# Designing a minibinder against a pleckstrin homology domain protein

The binder covers a surface of β-strands and adjoining loops on pleckstrin homology domain-containing family F member 2, from Pancrustacea. Basic side chains cluster on one side, acidic ones on the other, and nonpolar residues lie between them.

Target: MVDQLVNTDIDKKRIAFVESCFGSAGLPLAVKGRVLVGEGILTKACRKKPKPRQFFLFDDIVVYGNILINKKKYNKQRVIPLEEVKLQSLEDDGQFRNGWLICTRGKSFAVYAATAKEKDDWMSHIQRCIDDLLSSSGKKTI

Starting binder: QLSMASLFISLLAEYSKNKDEDEEFGEYSAEDKKKIVERLKANVKSEEDRKQFEEFVEILDFILS

Predicted structure:
């Protein structure tokens, strides 16, 4: 069975569209075998007030950026390799609901989804990508 | 009243040495970890808080590893 069928012409077109939204300032995202798993707006919290960011989940990275024109133009692209990521769920607290931490070595940030279902879907898909990545690379974490 | 999750996030922010306040919490020392753990532990009031405390210590170890 062909293990690389996930990188079809449709996948290439979807990734190329994401690249076009970041413009010439963005890094190339079309890598052989890469799949765009999902996308959406999440509220990102750091030390200042929470702000919306556009997120794209690929099978090996998470990409996010600032929204200039919704669904058309983003900037300040950030790329996080999923092999470096650990997730931590956060209980709801007042207005901060449906949140989790995306943690890397030395850094972390919180994100919040609009619904509990959206949180569960994001976390499940991200974790599956992490597990698959580490399993295929021979780096098992648990 | 402040949940264990909200407390953890506030402590990550308080001890963060990352100068970009709009982005990630980060750049912690071993001493920062010790102080964050002590302040989390001091606020455990229930068995549910204790479970969350243990989870947060594990993630803090991961961030600092």
């Amino acid at each position: 069975m062909v293990d690389q069928l996930v990188n079809t012409d449709i996948d290439k077109k979807r990734i190329a569209f994401v690249e076009s939204c970041f413009g010439s300032a963005g890094l190339p995202l079309a890598v052989k075998g890469r799949v765009l798993v999902g996308e959406g707006i999440l509220t990102k919290a750091c030390r200042k007030k929470p702000k919306p960011r556009q997120f794209f989940l690929f099978d090996d990275i998470v990409v996010y950026g600032n929204i200039l024109i919704n669904k058309k133009k983003y900037n300040k692209q950030r790329v996080i390799p999923l092999e470096e990521v650990k997730l931590q769920s956060l209980e709801d607290d007042g207005q901060f609901r449906n949140g989790w931490l995306i943690c890397t070595r030395g850094k972390s940030f919180a994100v919040y989804a609009a619904t509990a279902k959206e949180k569960d879907d994001w976390m499940s898909h991200i974790q599956r990508c992490i597990d698959d990545l580490l399993s295929s690379s021979g780096k098992k974490t648990i | 009243q402040l949940s264990m999750a909200s407390l953890f996030i506030s402590l990550l922010a308080e001890y963060s040495k990352n100068k970009d306040e709009d982005e990630e919490f980060g750049e912690y020392s071993a001493e920062d970890k010790k102080k964050i753990v002590e302040r989390l532990k001091a606020n455990v009031k229930s068995e549910e808080d204790r479970k969350q405390f243990e989870e947060f210590v594990e993630i803090l170890d991961f961030i600092l590893s």

Every structure and outcome here comes from computer prediction, with nothing measured in an assay. Each mutant is compared with the parent, the best design so far.

## 1. Positions 24, 25 and 55

Changing binder glutamate 24 to glutamine, phenylalanine 25 to lysine and glutamate 55 to aspartate has a negative predicted effect. In the parent, Glu24 forms a salt bridge with target Arg78, Phe25 rests against target Cys46 and Arg47, and Glu55 hydrogen-bonds to target Gln88. The mutant cannot be placed reliably, and the changes cannot be judged separately.

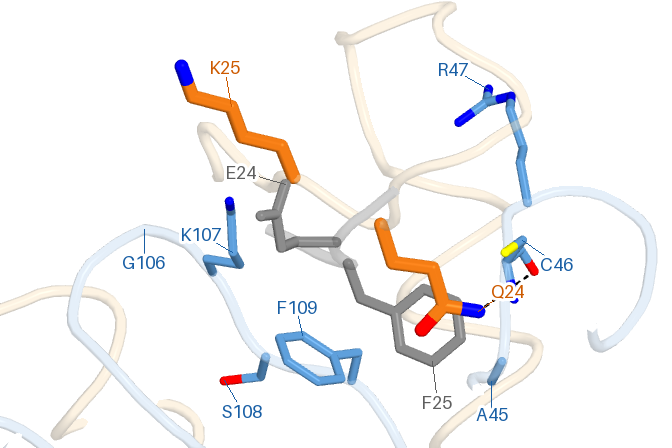
Glu24 to glutamine and Phe25 to lysine near target Cys46, Arg47 and Phe109, with old side chains gray, new ones orange and target residues blue. Only one of the repeated predictions is pictured each time, with dashes for its possible hydrogen bonds; the description keeps to bonds found in a majority of the models.

## 2. Position 56

With binder phenylalanine 56 changed to isoleucine, the predicted effect is strongly negative. The ring lies against target Gln88 and Leu90, while the mutant's placement is uncertain. A smaller, branched side chain probably covers this patch poorly.

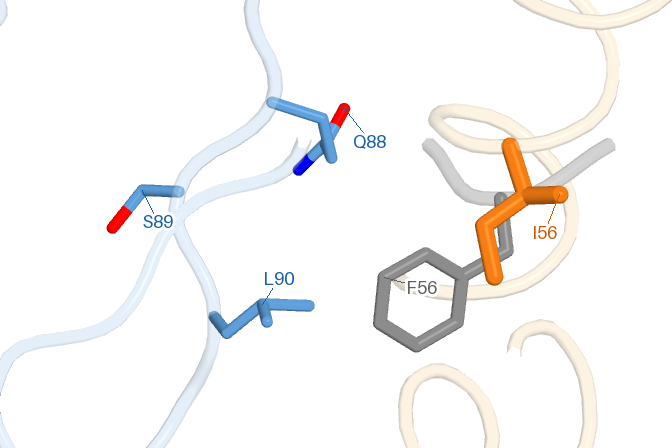
Phe56 to isoleucine beside target Gln88 and Leu90.

## 3. Position 63

Binder isoleucine 63 to glutamate has a large negative predicted effect. Isoleucine nestles against target Cys103 and Gly106, and no dependable complex emerges with glutamate. A charge likely suits this nonpolar contact badly.

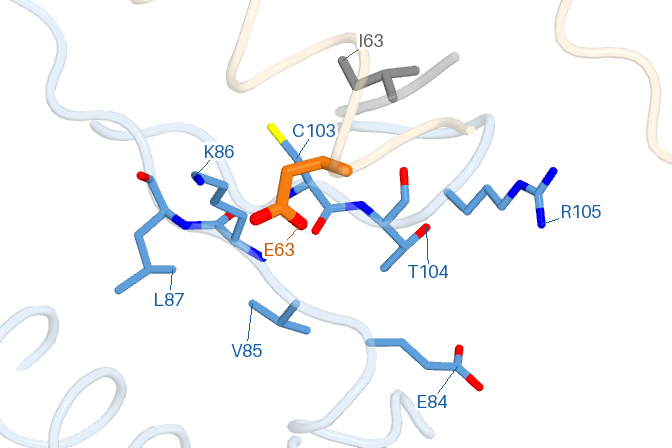
Ile63 to glutamate, overlaid on the parent's pose, near target Lys86 and Cys103.

## 4. Positions 1 and 18

The binder changes are glutamine 1 to glutamate and asparagine 18 to tryptophan, and the predicted effect is sharply negative. In the parent, Gln1 only grazes target Asp93, and the Asn18 backbone hydrogen-bonds to target Arg47. The mutant's position is unresolved, and the old contacts do not explain why.

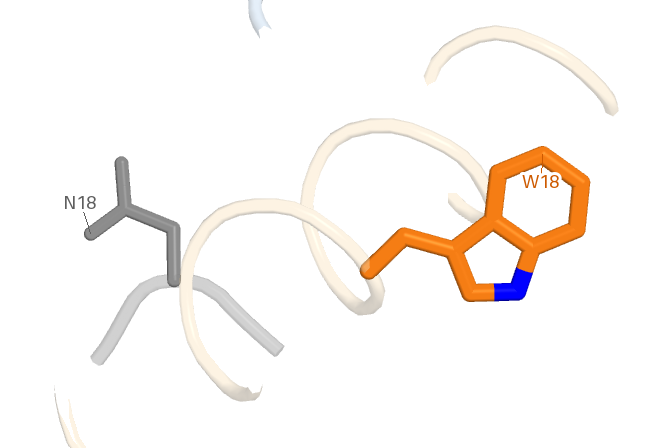
Asn18 to tryptophan, overlaid on the parent's pose, with no target residue close enough to draw.

## 5. Positions 18 and 25

Binder asparagine 18 to tyrosine, with phenylalanine 25 to methionine, gives a strongly negative predicted effect. Both original residues touch target Arg47, and the Phe25 backbone also pairs with that of target Ser108. The mutant finds no convincing fit, and either change could be responsible.

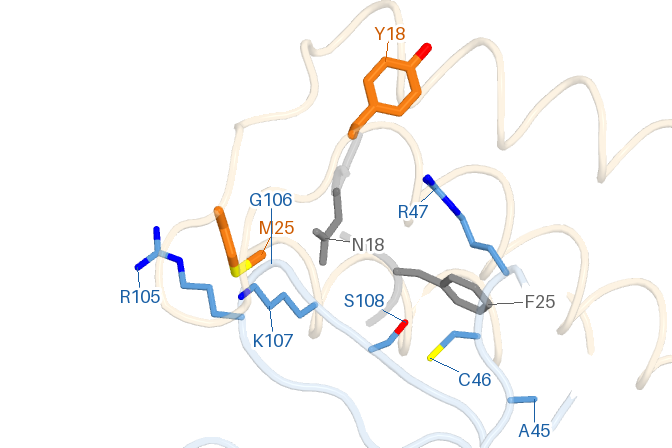
Phe25 to methionine and Asn18 to tyrosine, overlaid on the parent's pose, near target Arg47 and Ser108.

## 6. Position 5

For binder alanine 5 to phenylalanine, the predicted effect is negative by a wide margin. Alanine, in the first helix, sits against target Leu90. The mutant has no trustworthy placement, perhaps because there is too little room for a ring.

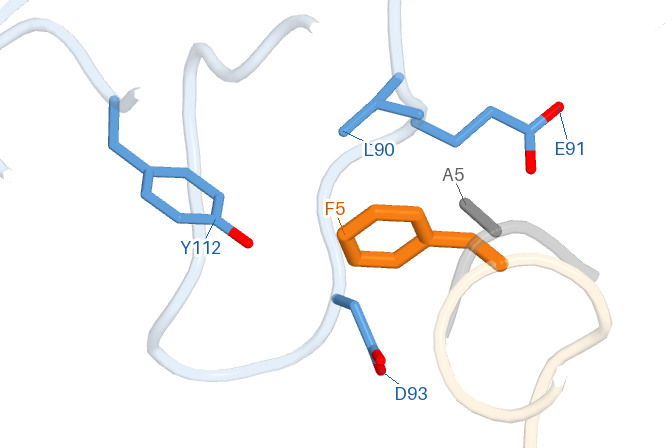
Ala5 to phenylalanine near target Leu90, Glu91 and Tyr112.

## 7. Position 16

When binder serine 16 becomes tryptophan, the predicted effect is negative. Serine only brushes target Arg47, whereas tryptophan leans on it. However, binder Asn18 and Glu21 lose backbone hydrogen bonds to Arg47, as does binder Asp22 to target Lys44. The bulky ring may displace the loop.

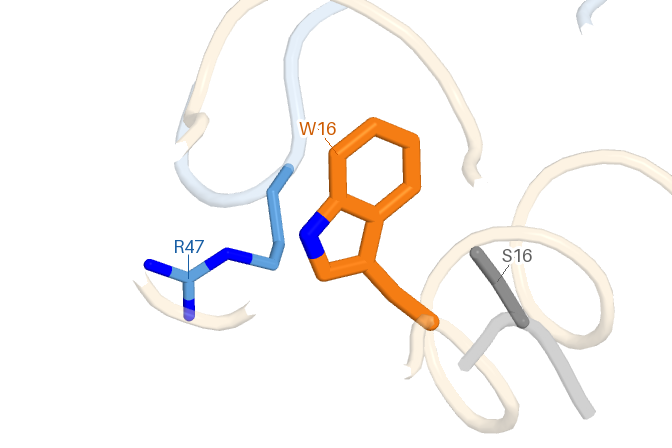
Ser16 to tryptophan beside target Arg47.

## 8. Position 48

Binder glutamate 48 to lysine has a positive predicted effect. The glutamate, in the third helix, has no lasting partner, but lysine forms a salt bridge with target Glu91, which probably explains the gain. Binder Gln52 loses its hydrogen bond to Glu91, while binder Glu21 gains a salt bridge with target Lys51. This mutant becomes the parent.

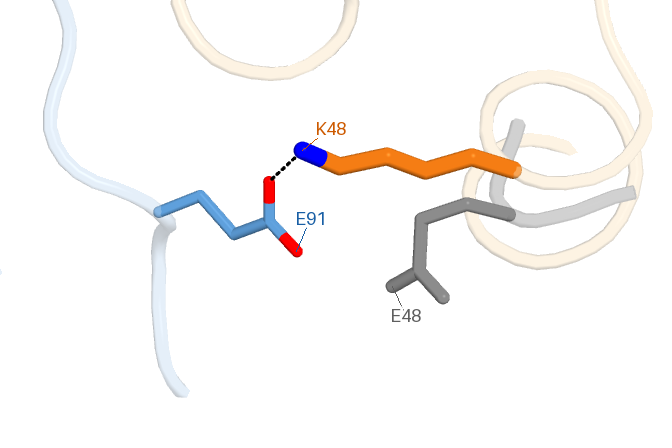
Binder Glu48 to lysine beside target Glu91.

## 9. Positions 25 and 65

Changing binder phenylalanine 25 to valine and serine 65 to leucine has a heavily negative predicted effect. Leucine makes fuller contact with target Arg105. Valine, though, gives up the packing on target Cys46 and Arg47 and the backbone bond to Ser108, merely skimming Lys107. That loss is the likelier cause, although neither change is tested alone.

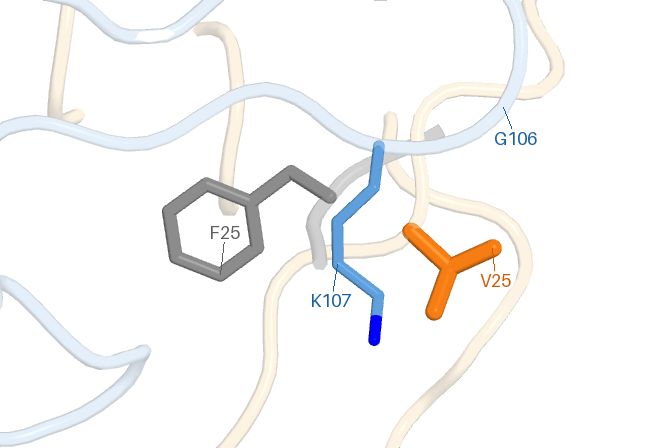
Phe25 to valine near target Gly106 and Lys107, with the parent overlaid on the new pose.

## 10. Position 63

The predicted effect of binder isoleucine 63 to valine is negative. Valine keeps the backbone hydrogen bond to target Gly106 but no longer reaches Cys103, and binder Glu21 loses contacts too. Even one carbon seems to matter here.

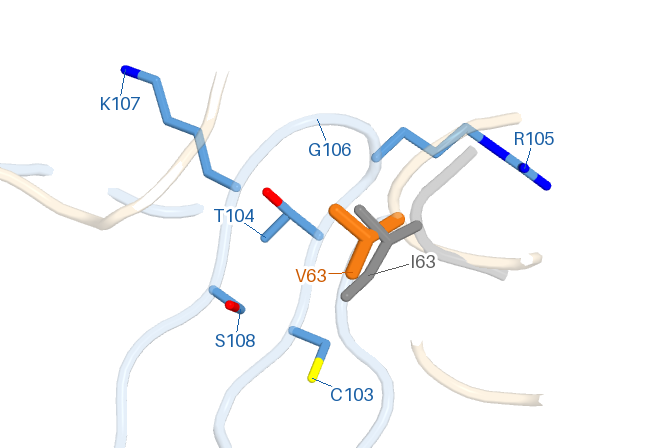
Ile63 to valine near target Cys103 and Gly106.

## 11. Positions 6 and 21

Binder serine 6 to glycine and glutamate 21 to leucine together have a negative predicted effect. Glycine drops the hydrogen bond to target Asp93. Leucine still lies against target Arg47 and Lys48 but cannot form the salt bridge with Lys51. New hydrogen bonds from binder Ser16 to Arg47 apparently fail to compensate.

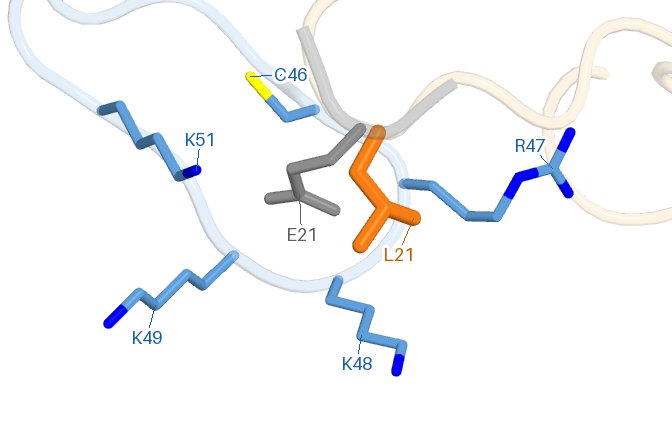
Glu21 to leucine among target Arg47, Lys48 and Lys51.

## 12. Positions 5, 23 and 63

With binder alanine 5 to glycine, glutamate 23 to arginine and isoleucine 63 to histidine, the predicted effect is strongly negative. The original residues meet target Leu90, Arg78 and Cys103, respectively, and the mutant cannot be positioned with confidence. Reversing the charge opposite Arg78 is one plausible cause, but both nonpolar contacts are also altered.

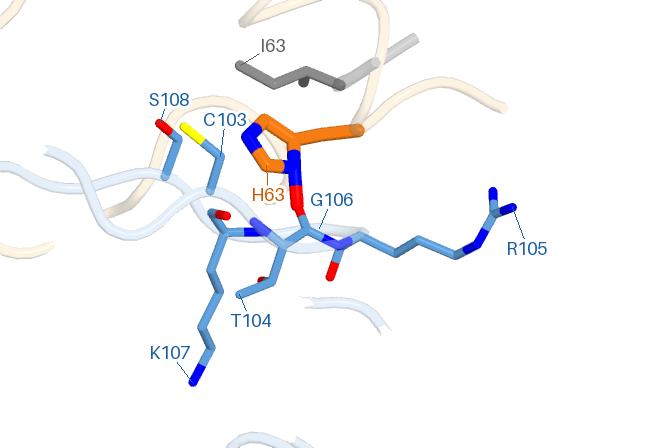
Ile63 to histidine near target Cys103 and Gly106.

## 13. Position 24

Binder glutamate 24 to asparagine yields a negative predicted effect. Both residues hydrogen-bond to target Tyr64 and rest against Lys107 and Phe109, so the local contacts offer no explanation. Losing a negative charge in basic surroundings may matter, and binder Glu21 also loses its salt bridge with target Lys51.

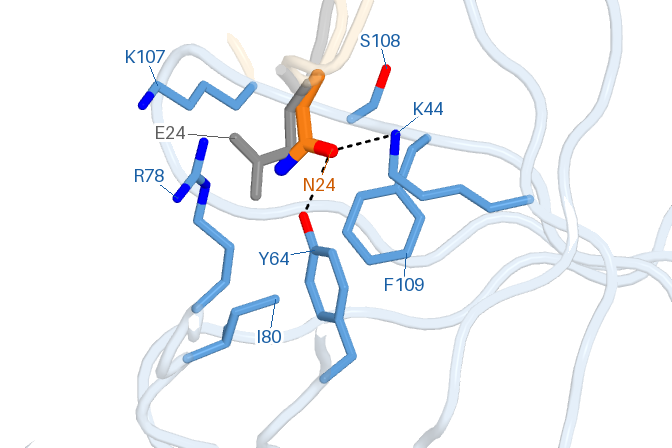
Glu24 to asparagine near target Tyr64, Arg78 and Phe109.

## 14. Positions 21 and 27

For binder glutamate 21 to aspartate with glutamate 27 to proline, the predicted effect is positive. Aspartate keeps the salt bridge with target Lys51 and adds hydrogen bonds to the Arg47 backbone. Proline gives up a backbone bond to target Gly106 but may stiffen the loop. Binder Leu12 now meets target Leu101. The credit cannot be divided, and both changes carry forward.

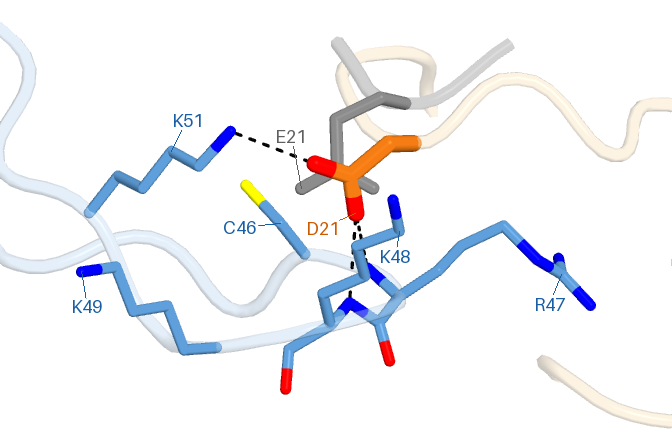
Glu21 to aspartate among target Arg47, Lys48 and Lys51.

## 15. Positions 5, 6 and 22

Changing binder alanine 5 to serine, serine 6 to arginine and aspartate 22 to glutamate has a positive predicted effect. Ser5 stays against target Leu90 and adds a hydrogen bond to the Glu91 backbone. Arg6 trades a hydrogen bond to target Asp93 for packing on Asp93 and Phe96. Glu22 gives up salt bridges with target Lys51, Arg53 and Lys76, and its backbone bonds to Arg47 instead of Lys44. All three changes pass into the parent, their separate contributions unknown.

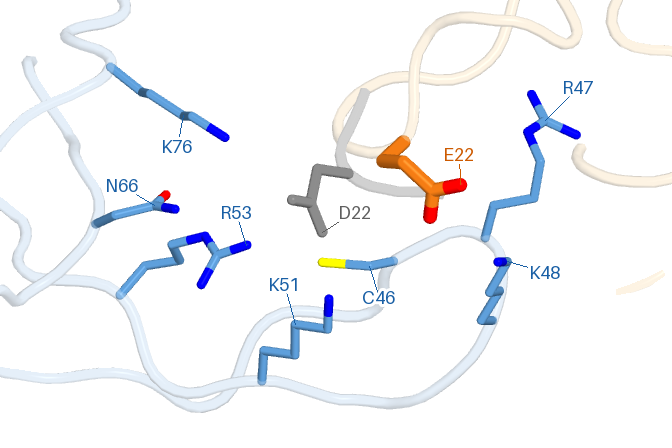
Asp22 to glutamate near target Arg47, Lys51 and Arg53.

## 16. Positions 20, 25 and 52

Binder aspartate 20 to lysine, phenylalanine 25 to tyrosine and glutamine 52 to leucine have a large negative predicted effect. Position 20, previously free, now touches the like-charged target Arg78. Tyr25 lies against target Cys46 and Arg47 but lacks the backbone bond to Ser108, and Leu52 loses the hydrogen bond to target Glu91. The whole binder shifts, and any of the changes may contribute.

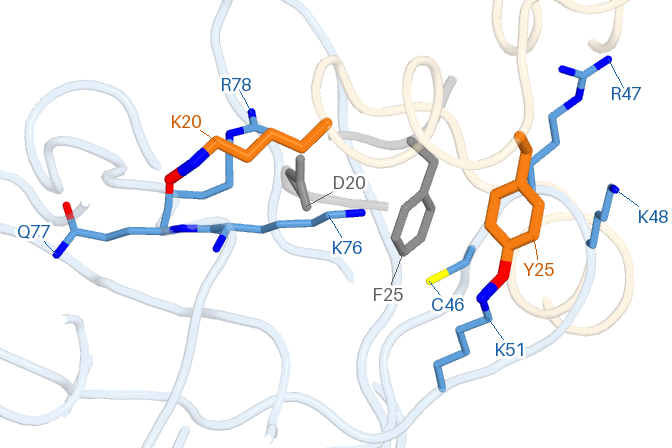
Phe25 to tyrosine and Asp20 to lysine near target Arg47 and Arg78, with the parent overlaid on the new pose.

## 17. Positions 20 and 63

With binder aspartate 20 to lysine and isoleucine 63 to valine, the predicted effect is negative. Neither residue at position 20 has a stable partner, and valine this time retains target Cys103 and Gly106. These contacts leave the result unexplained, though valine alone is also unfavorable in mutant 10.

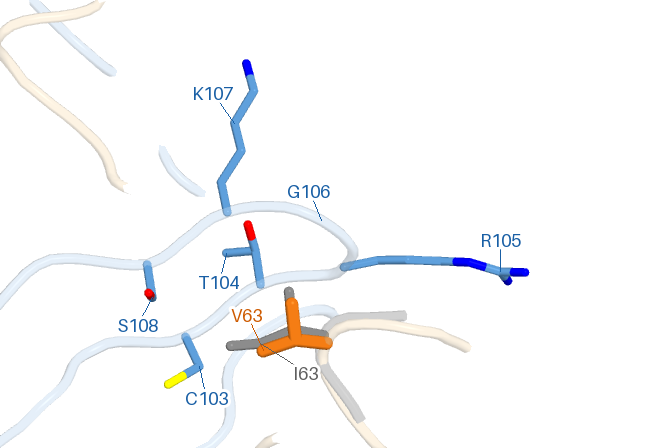
Ile63 to valine beside target Cys103 and Gly106.

## What this target wants

The best design is mutant 15, carrying Ser5, Arg6, Asp21, Glu22, Pro27 and Lys48. It is predicted to be far better than the starting binder, with a confidently modelled interface.

Final binder: QLSMSRLFISLLAEYSKNKDDEEEFGPYSAEDKKKIVERLKANVKSEKDRKQFEEFVEILDFILS

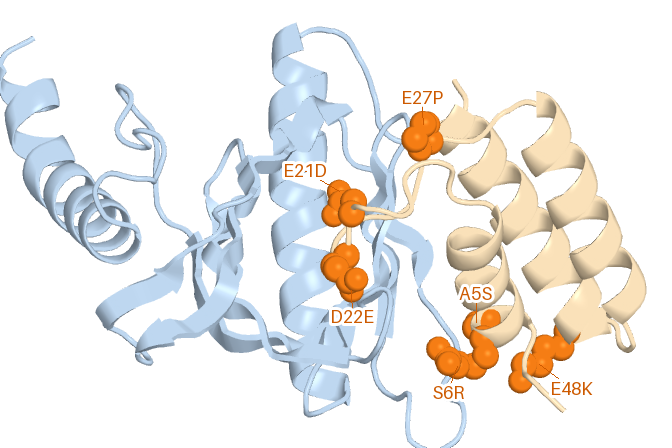
The final complex, with the target pale blue, the binder pale orange and side chains that differ from the start as orange spheres.

The predictions favor a nonpolar center, with binder Phe56 against target Gln88 and Leu90, and binder Ile63 against target Cys103. Binder Phe8, Ile9, Leu12, Ile59 and Phe62 extend this packing but are untested. Position 5 appears to need a small residue, such as alanine or serine.

On the basic side, they favor an acidic binder loop at positions 21 to 24, facing target Lys44, Arg47, Arg53 and Arg78. Phenylalanine looks preferable at binder position 25, although every replacement comes with other changes. On the acidic side, they favor binder Lys48 opposite target Glu91.

The changes to avoid, by these predictions, are shrinking binder residues 56 or 63, putting an acid at 63, placing bulky rings at 5 or 16, and removing negative charge from the loop.